The target is a ParE-like toxin domain-containing protein from Cedecea sp. NFIX57, possibly a single domain of it.

Target sequence: MPRTNVVEAVPGLTLASPAPPACLSKANRQVMAFREGAHNYCQLKDRRQKGVLKINVGPFWRLFSRNNGESWVLMTHERYDTERKKKR

Starting minibinder sequence: SVRQRLKNIAYLAADEIMEQFEGDPEAYRKIHKILSKALQRASASSSPRRMVRIFRDGLKEALKHAPEKQKKAFERIADKAIKKMEKVANQ

Backbone model:
């Protein structure tokens, strides 16, 4: 059976699923802004883990990091809701 | 896969629709809530034809909250998206 491969669009940004070019462009700009020190993210509450971050990319897409923004995964908002609830 | 292609069409259309309301916070809020739920429910469906039905129903409900100024653009985006999704679901 085919494996689902993570596609790295730029260093430190991967896609959980295909995204429209405009969405990917917005996501890239948000990651660059984060790396330059912008406060465009939300730190999620987690009793055991710091560095769980989210950036909104328009109304239906999310950038998600579990490593304090070292790397980001772009996903739909419904997938993000599932992913953020997984225990670590 | 067919389901992934359907998701891509629906999400692209929903993004385009929301752009029509960026200047209208009240309409934006109502339509965003409806489309978010429709996208989530459609994505959870294993049936391509049910995915299309769920998204179509969400679009119809959201349209009720579109001011007259944006209704025509909303309808055009929605119709184009549903026609594409129906073609994909019938493969």

All structures and binding outcomes here are computed predictions, with no laboratory measurements behind them.

The first mutant combines S36A and Q40R in the binder's helix 2 with K72R in helix 4. In the starting design, S36 makes a backbone hydrogen bond to target H77, Q40 rests against target E78, and K72 lies outside the interface. The mutant is expected to be a stronger binder and becomes the parent. A36 meets the target's F60, while R40 hydrogen-bonds to H77 and forms a salt bridge with D81. Binder L39 loses touch with H77, and R72 stays clear of the target. A nonpolar contact and a new charge pair are plausible gains, though their shares cannot be separated.

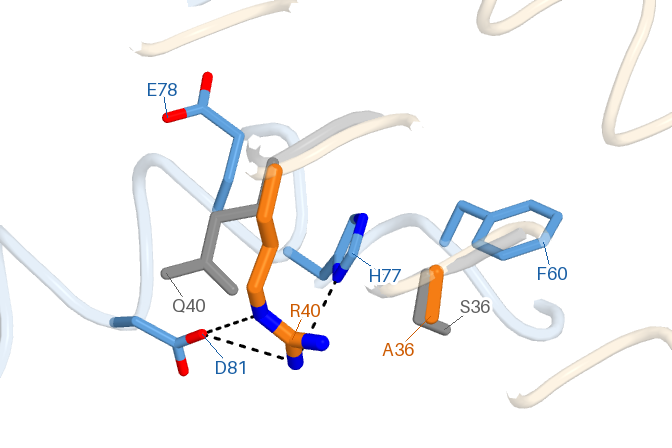
S36A and Q40R beside target F60, H77, E78 and D81, with old side chains in gray, new ones in orange and target residues in blue. Throughout, dashed lines are the polar contacts of just the one model drawn; a bond that most other predictions lack is treated as absent in the text.

Y28T replaces a helix 2 tyrosine that only grazes target P59. The change is expected to hurt, so the parent stays. T28 makes no lasting contact, and binder H32 loses its hydrogen bond to the P59 backbone. A short, β-branched side chain may support this stretch of helix less well.

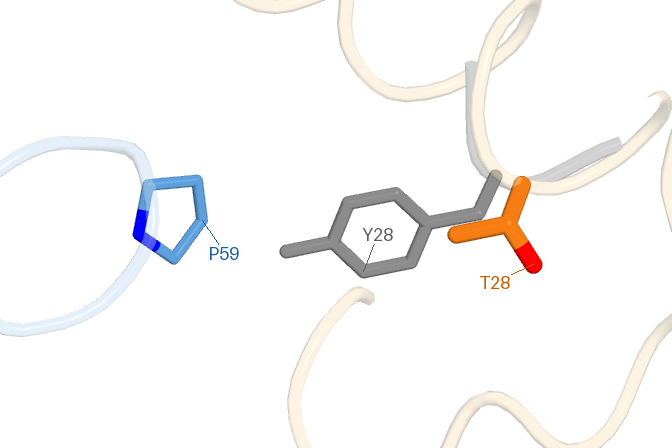
Y28T near target P59.

N8L, Y11H and A14Y all fall in helix 1. Binder N8 touches target P18, A14 touches F60, and Y11 lies against F60, T76 and H77, hydrogen-bonding to the last. This mutant is expected to be a much weaker binder and is set aside. It cannot be placed reliably on the target, so its contacts are unknown. Shrinking a well-connected ring and adding bulk beside F60 could both contribute.

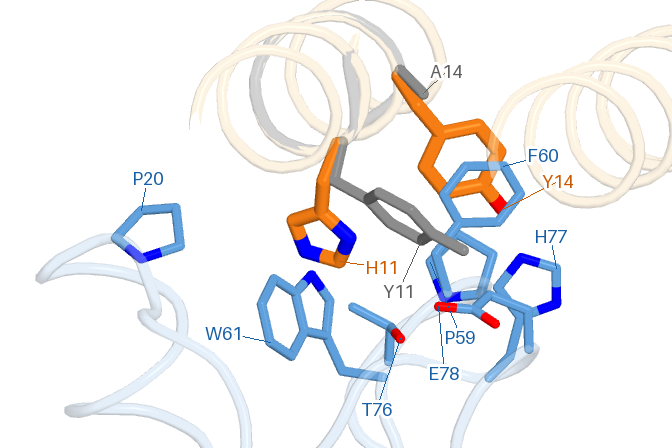
Y11H and A14Y overlaid on the parent's pose, with target F60, W61, T76 and H77.

A14I and A36L enlarge two binder alanines, one each in helices 1 and 2, that both touch target F60. Together they are expected to hurt badly, and neither is kept. No dependable binding geometry emerges. Hydrophobic side chains suit a phenylalanine only if there is room, and these may fill the space its ring needs.

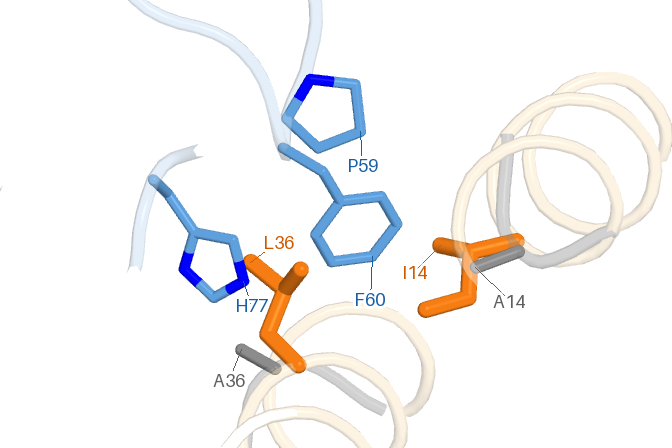
A14I and A36L overlaid on the parent's pose, with target P59, F60 and H77.

The next mutant carries M18F, Y28V and R40L. In the parent, M18 of helix 1 covers target P59 and F60, Y28 brushes P59, and R40 bonds with H77 and D81. A far weaker binder is expected, and the parent stands. F18 retains methionine's partners, but V28 sits away from the target and binder H32 again loses its backbone hydrogen bond. L40 lies against target H77 and E78 but can make neither of arginine's polar bonds, which probably adds to the cost.

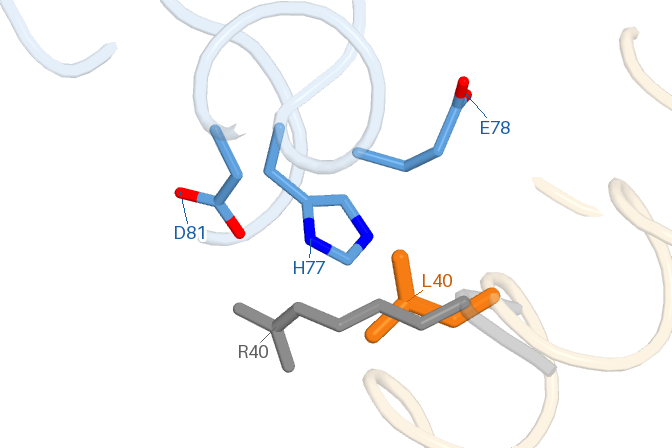
R40L beside target H77, E78 and D81.

A14Y is now paired with A36L, at the two binder alanines flanking target F60. The pair is expected to hurt severely and is dropped. Once more, the binder's position is uncertain. Crowding around F60 would explain this, although A36L is common to both double mutants and could be responsible by itself.

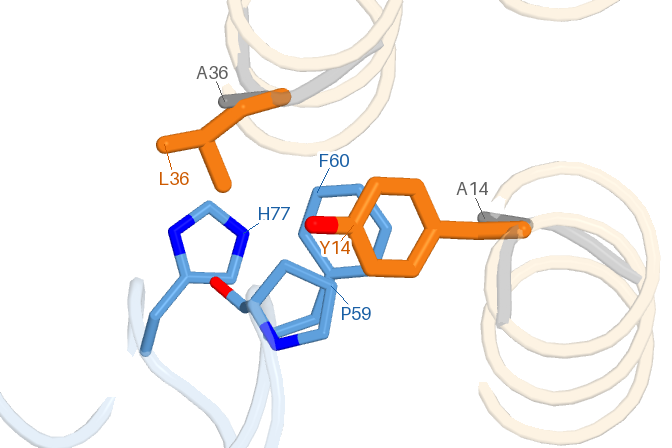
A14Y and A36L overlaid on the parent's pose, with target P59, F60 and H77.

D15E and E19Q in helix 1 come together with R40F. Binder D15 hydrogen-bonds to target W61, E19 just reaches K26, and R40 holds H77 and D81. The combination is expected to be a much weaker binder and is not carried forward. The binder moves, with E15 pairing with target K26 and touching P59 and F60, and N8 reaching P20. However, Q19 makes no regular contact, F40 only skims E78, K7 loses its salt bridge to E78, and Y11 leaves H77. The losses around H77 and E78 seem to outweigh the gains.

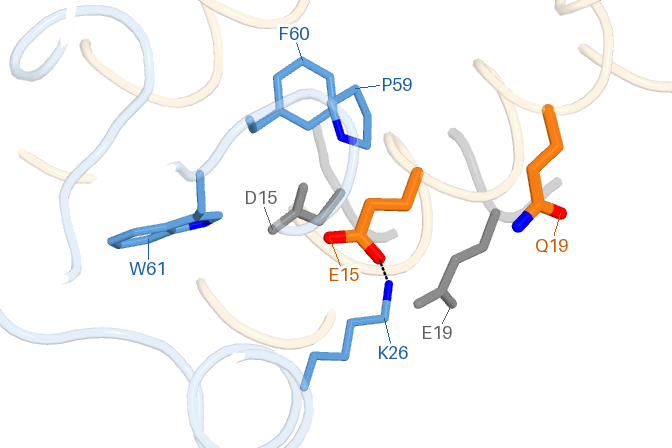
D15E and E19Q with target K26, P59, F60 and W61.

Q4A and K7R alter the start of helix 1, where Q4 touches target P18 and K7 forms a salt bridge with E78. These changes are expected to hurt, leaving the parent in place. Neither new residue holds on to the target, and binder R40 loses its hydrogen bond to H77. Arginine preserves the charge but not the salt bridge, and the likely problem is that nothing replaces the lost contacts.

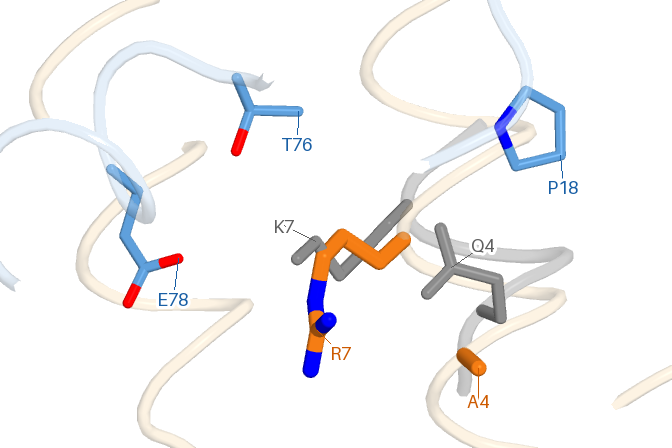
Q4A and K7R with target P18, T76 and E78.

K7D reverses the charge of the binder lysine paired with target E78. This change is expected to help, and the mutant becomes the parent. D7 itself only brushes target P20, but the binder settles into a different position. Its Q4 and N8 now touch P21, and N8 hydrogen-bonds to the A22 backbone, while Y11 gives up F60, T76 and its hydrogen bond to H77. The benefit appears to come from reseating helix 1 along the target's proline-rich segment, something the loss of the salt bridge in the previous mutant did not bring about.

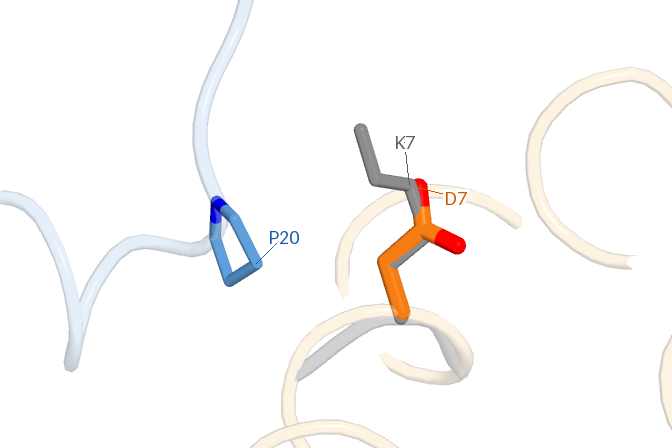
K7D near target P20, with the previous binder overlaid on the new pose.

D7Y and D15E are made in this new arrangement, where binder D7 skims target P20 and D15 forms a salt bridge with K26. The result is expected to be a stronger binder and takes over as the parent. Y7 lies against target A19 and P20, and E15 keeps the salt bridge while also touching P59 and F60. Binder Y11 gains a hydrogen bond to K26, though Q4 leaves P21. Aromatic rings fit well against proline, and glutamate's extra methylene adds reach, so either change may contribute. D15E was also part of a mutant that fared much worse, a reminder that a combined result does not judge each change.

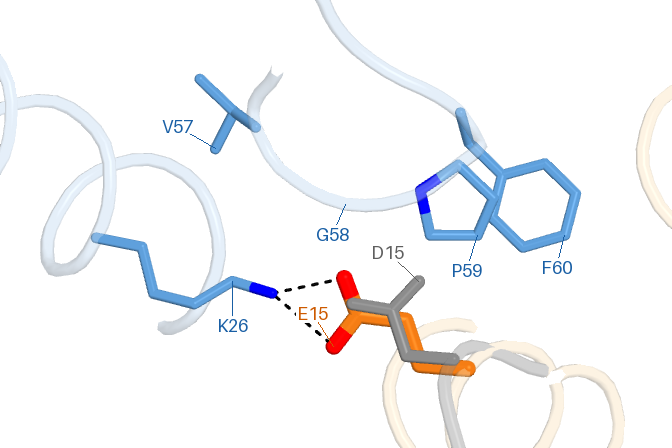
D15E with target K26, P59 and F60.

Y28K puts a long, charged side chain where the binder's tyrosine grazes target P59. Predicted binding is about the same, and the parent is retained. K28 finds no stable partner, and binder E15 and H32 lose their nonpolar contacts with F60 and P59, respectively. The ring at position 28 appears dispensable.

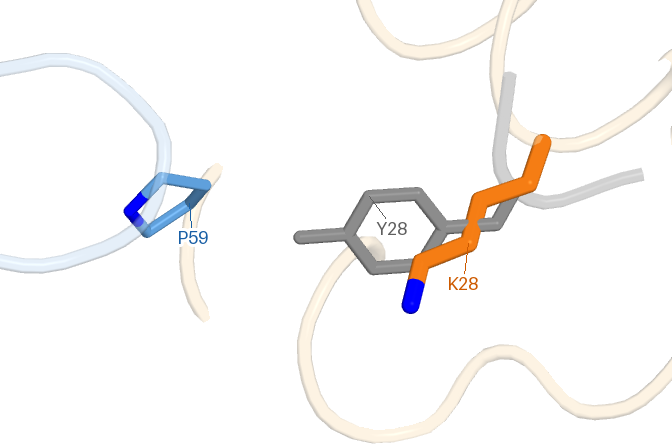
Y28K near target P59.

L12W, H32A and R40Y span both contacting helices. Binder L12 touches target A22, and R40 now forms its salt bridge with E78. H32 hydrogen-bonds to the P59 backbone and lies against P59, F60 and H77. The changes are expected to hurt greatly, and none is kept. W12 makes no sustained contact, A32 hardly reaches P59 and F60, and Y40 touches E78 without a charge to pair with it. Binder Y7 trades A19 for W61, and E19 gains a salt bridge to K26, but N8 loses P21 and A22. The cost is probably spread across the interface.

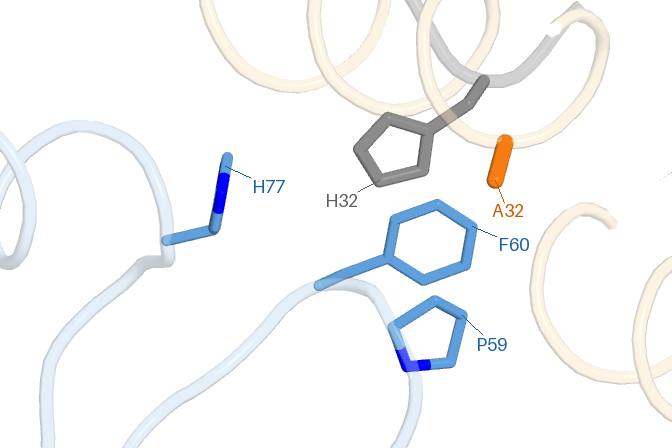
H32A with target P59, F60 and H77.

H32E, L35H and A36Q alter three helix 2 residues that all contact target F60, with H32 also holding P59 and H77, and A36 touching H77. The mutant is expected to be a far weaker binder and is discarded. No trustworthy complex is predicted. Burying a charge and polar groups against phenylalanine strips them of water with little in return, a likely source of the penalty.

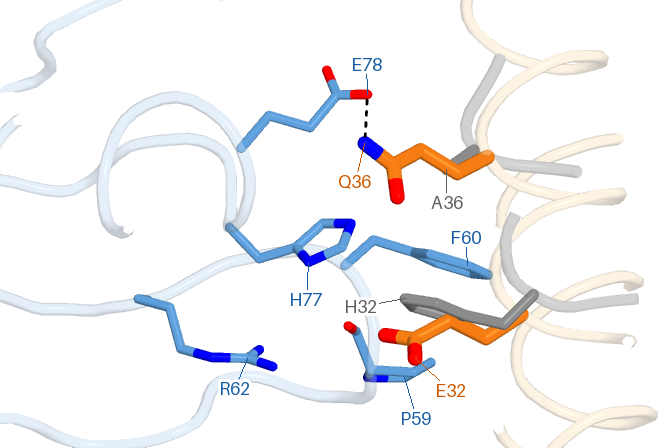
H32E and A36Q with target P59, F60, R62, H77 and E78.

N8F and L12V return to helix 1, where N8 touches target P21 and hydrogen-bonds to the A22 backbone, and L12 rests against A22. A much weaker binder is expected, so the parent remains. F8 spreads over A19, P20 and P21 but cannot make the hydrogen bond, and V12 falls short of the target. Binder Y7 loses A19, and Y11 regains F60 at the expense of A22 and its hydrogen bond to K26. Added nonpolar contact seems a poor exchange for this network.

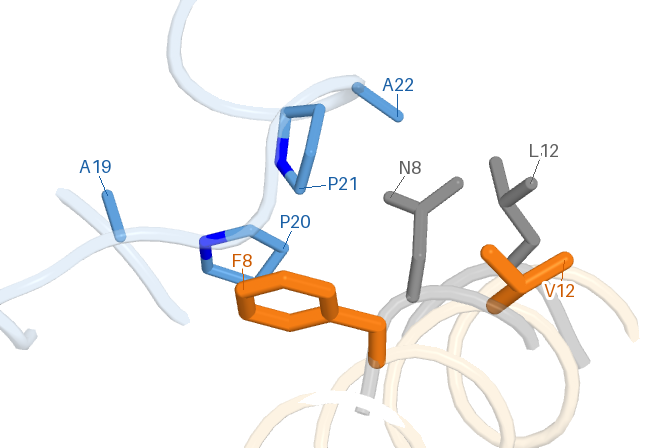
N8F and L12V with target A19, P20, P21 and A22.

H32M replaces the binder histidine that hydrogen-bonds to target P59 and touches P59, F60 and H77. It is expected to make little difference and is not adopted. M32 keeps F60 and H77 but lets go of P59. This suggests that the hydrogen bond is optional if a side chain of similar size fills the space.

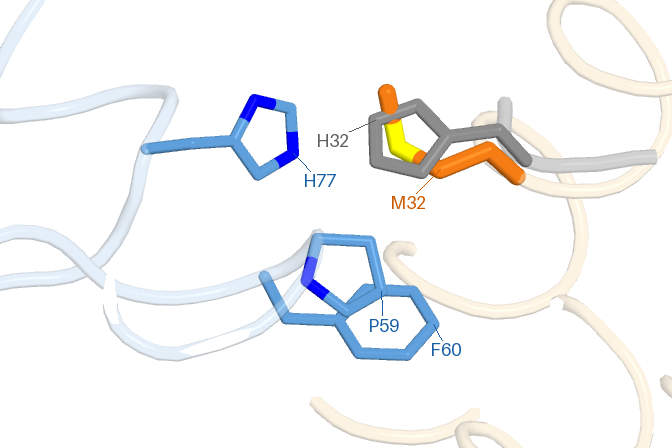
H32M with target P59, F60 and H77.

Y7L, E15T and L35E follow. Binder Y7 covers target A19 and P20, E15 pairs with K26 and touches P59 and F60, and L35 lies against F60. The trio is expected to hurt badly and is left behind. The binder has no well-defined placement. Losing a ring, removing a salt bridge and putting a charge beside F60 are all possible causes.

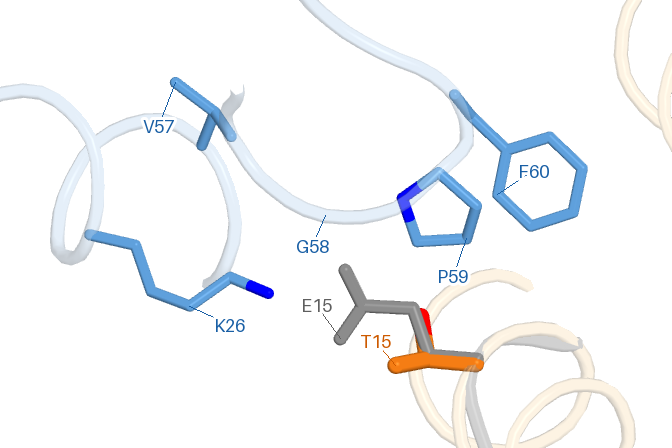
E15T overlaid on the parent's pose, with target K26, P59 and F60.

L35I swaps the helix 2 leucine against target F60 for its isomer. Binding is expected to be essentially unchanged, and the parent keeps its place. I35 still meets F60, although binder E15 no longer does. Size and hydrophobicity seem to matter more here than branching.

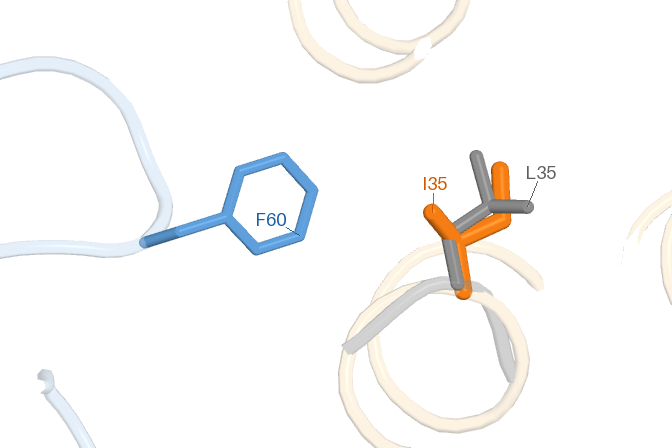
L35I beside target F60.

N8I, A14F and R40K change the binder's contacts with target P21 and A22, F60, and E78, respectively. This mutant is expected to be a much weaker binder and is passed over. Its position on the target is unresolved. Lysine keeps the positive charge, so the lost hydrogen-bonding side chain at position 8 and the bulk at 14 are the likelier causes, though neither is tested alone.

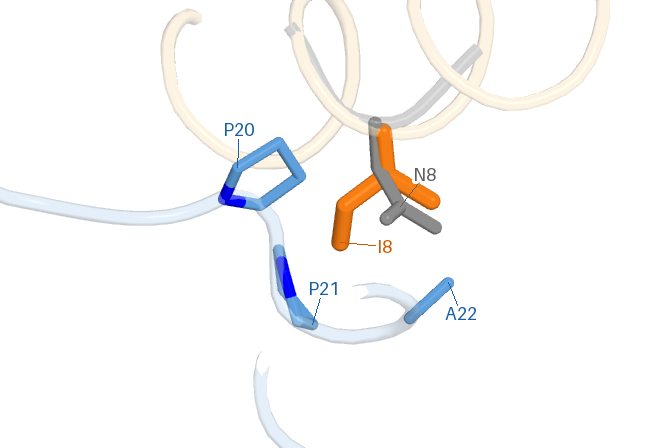
N8I overlaid on the parent's pose, with target P20, P21 and A22.

Y28F removes the hydroxyl from the binder tyrosine at the edge of target P59. The change is expected to be about neutral, and the parent is kept. F28 brushes P59 just as lightly, suggesting that the hydroxyl contributes little.

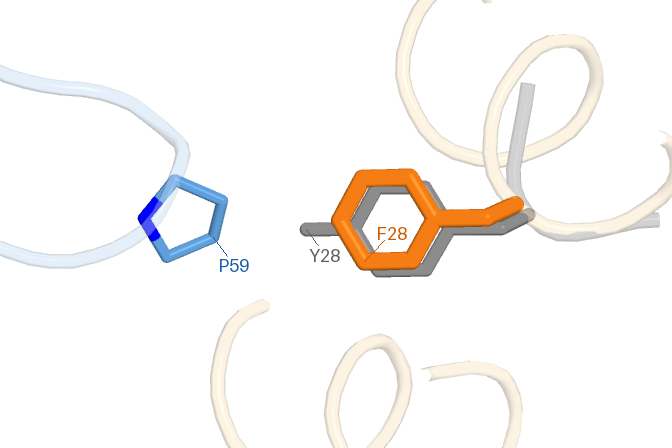
Y28F near target P59.

The best design overall is the parent established by D7Y and D15E. It differs from the start by K7Y, D15E, S36A, Q40R and K72R, and is expected to be a much stronger binder, with a confidently modelled interface.

Final sequence: SVRQRLYNIAYLAAEEIMEQFEGDPEAYRKIHKILAKALRRASASSSPRRMVRIFRDGLKEALKHAPEKQKRAFERIADKAIKKMEKVANQ

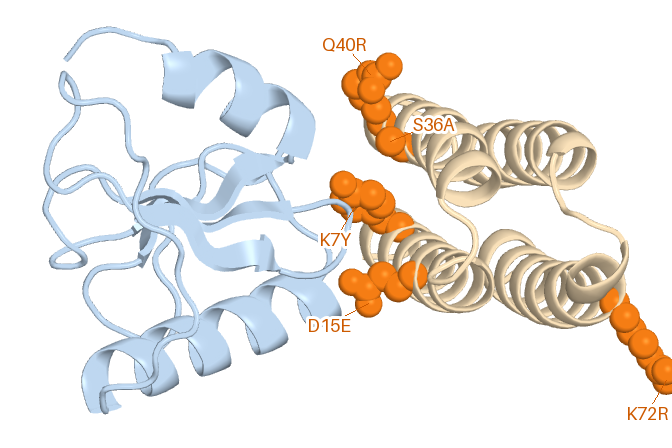
The final complex, with the target in pale blue, the binder in pale orange and side chains that differ from the start as orange spheres.

The predictions favor a snug, largely nonpolar cradle for the target's F60 and neighboring P59, built from binder A14, M18, H32, L35, A36 and L39. Alanine is the safest choice at 14 and 36, since every mutant enlarging either fares far worse, albeit always alongside other changes. Position 32 accepts histidine or methionine, and 35 accepts leucine or isoleucine.

Along the target's A19 to K26, the predictions favor tyrosine at binder position 7 against A19 and P20, asparagine at 8 to bond with the A22 backbone, and leucine at 12 against A22. Binder Y11 lies across P20, A22, C23 and W61 and hydrogen-bonds to K26, which also pairs with glutamate at 15. On helix 2, arginine at 40 complements the target's acidic E78. Peripheral position 28 tolerates tyrosine, phenylalanine or lysine, whereas threonine is expected to hurt.

The changes to avoid, judging mostly from combined mutants, are added bulk or buried polar groups around F60, and hydrophobic replacements that sacrifice the polar bonds at binder positions 8 and 40.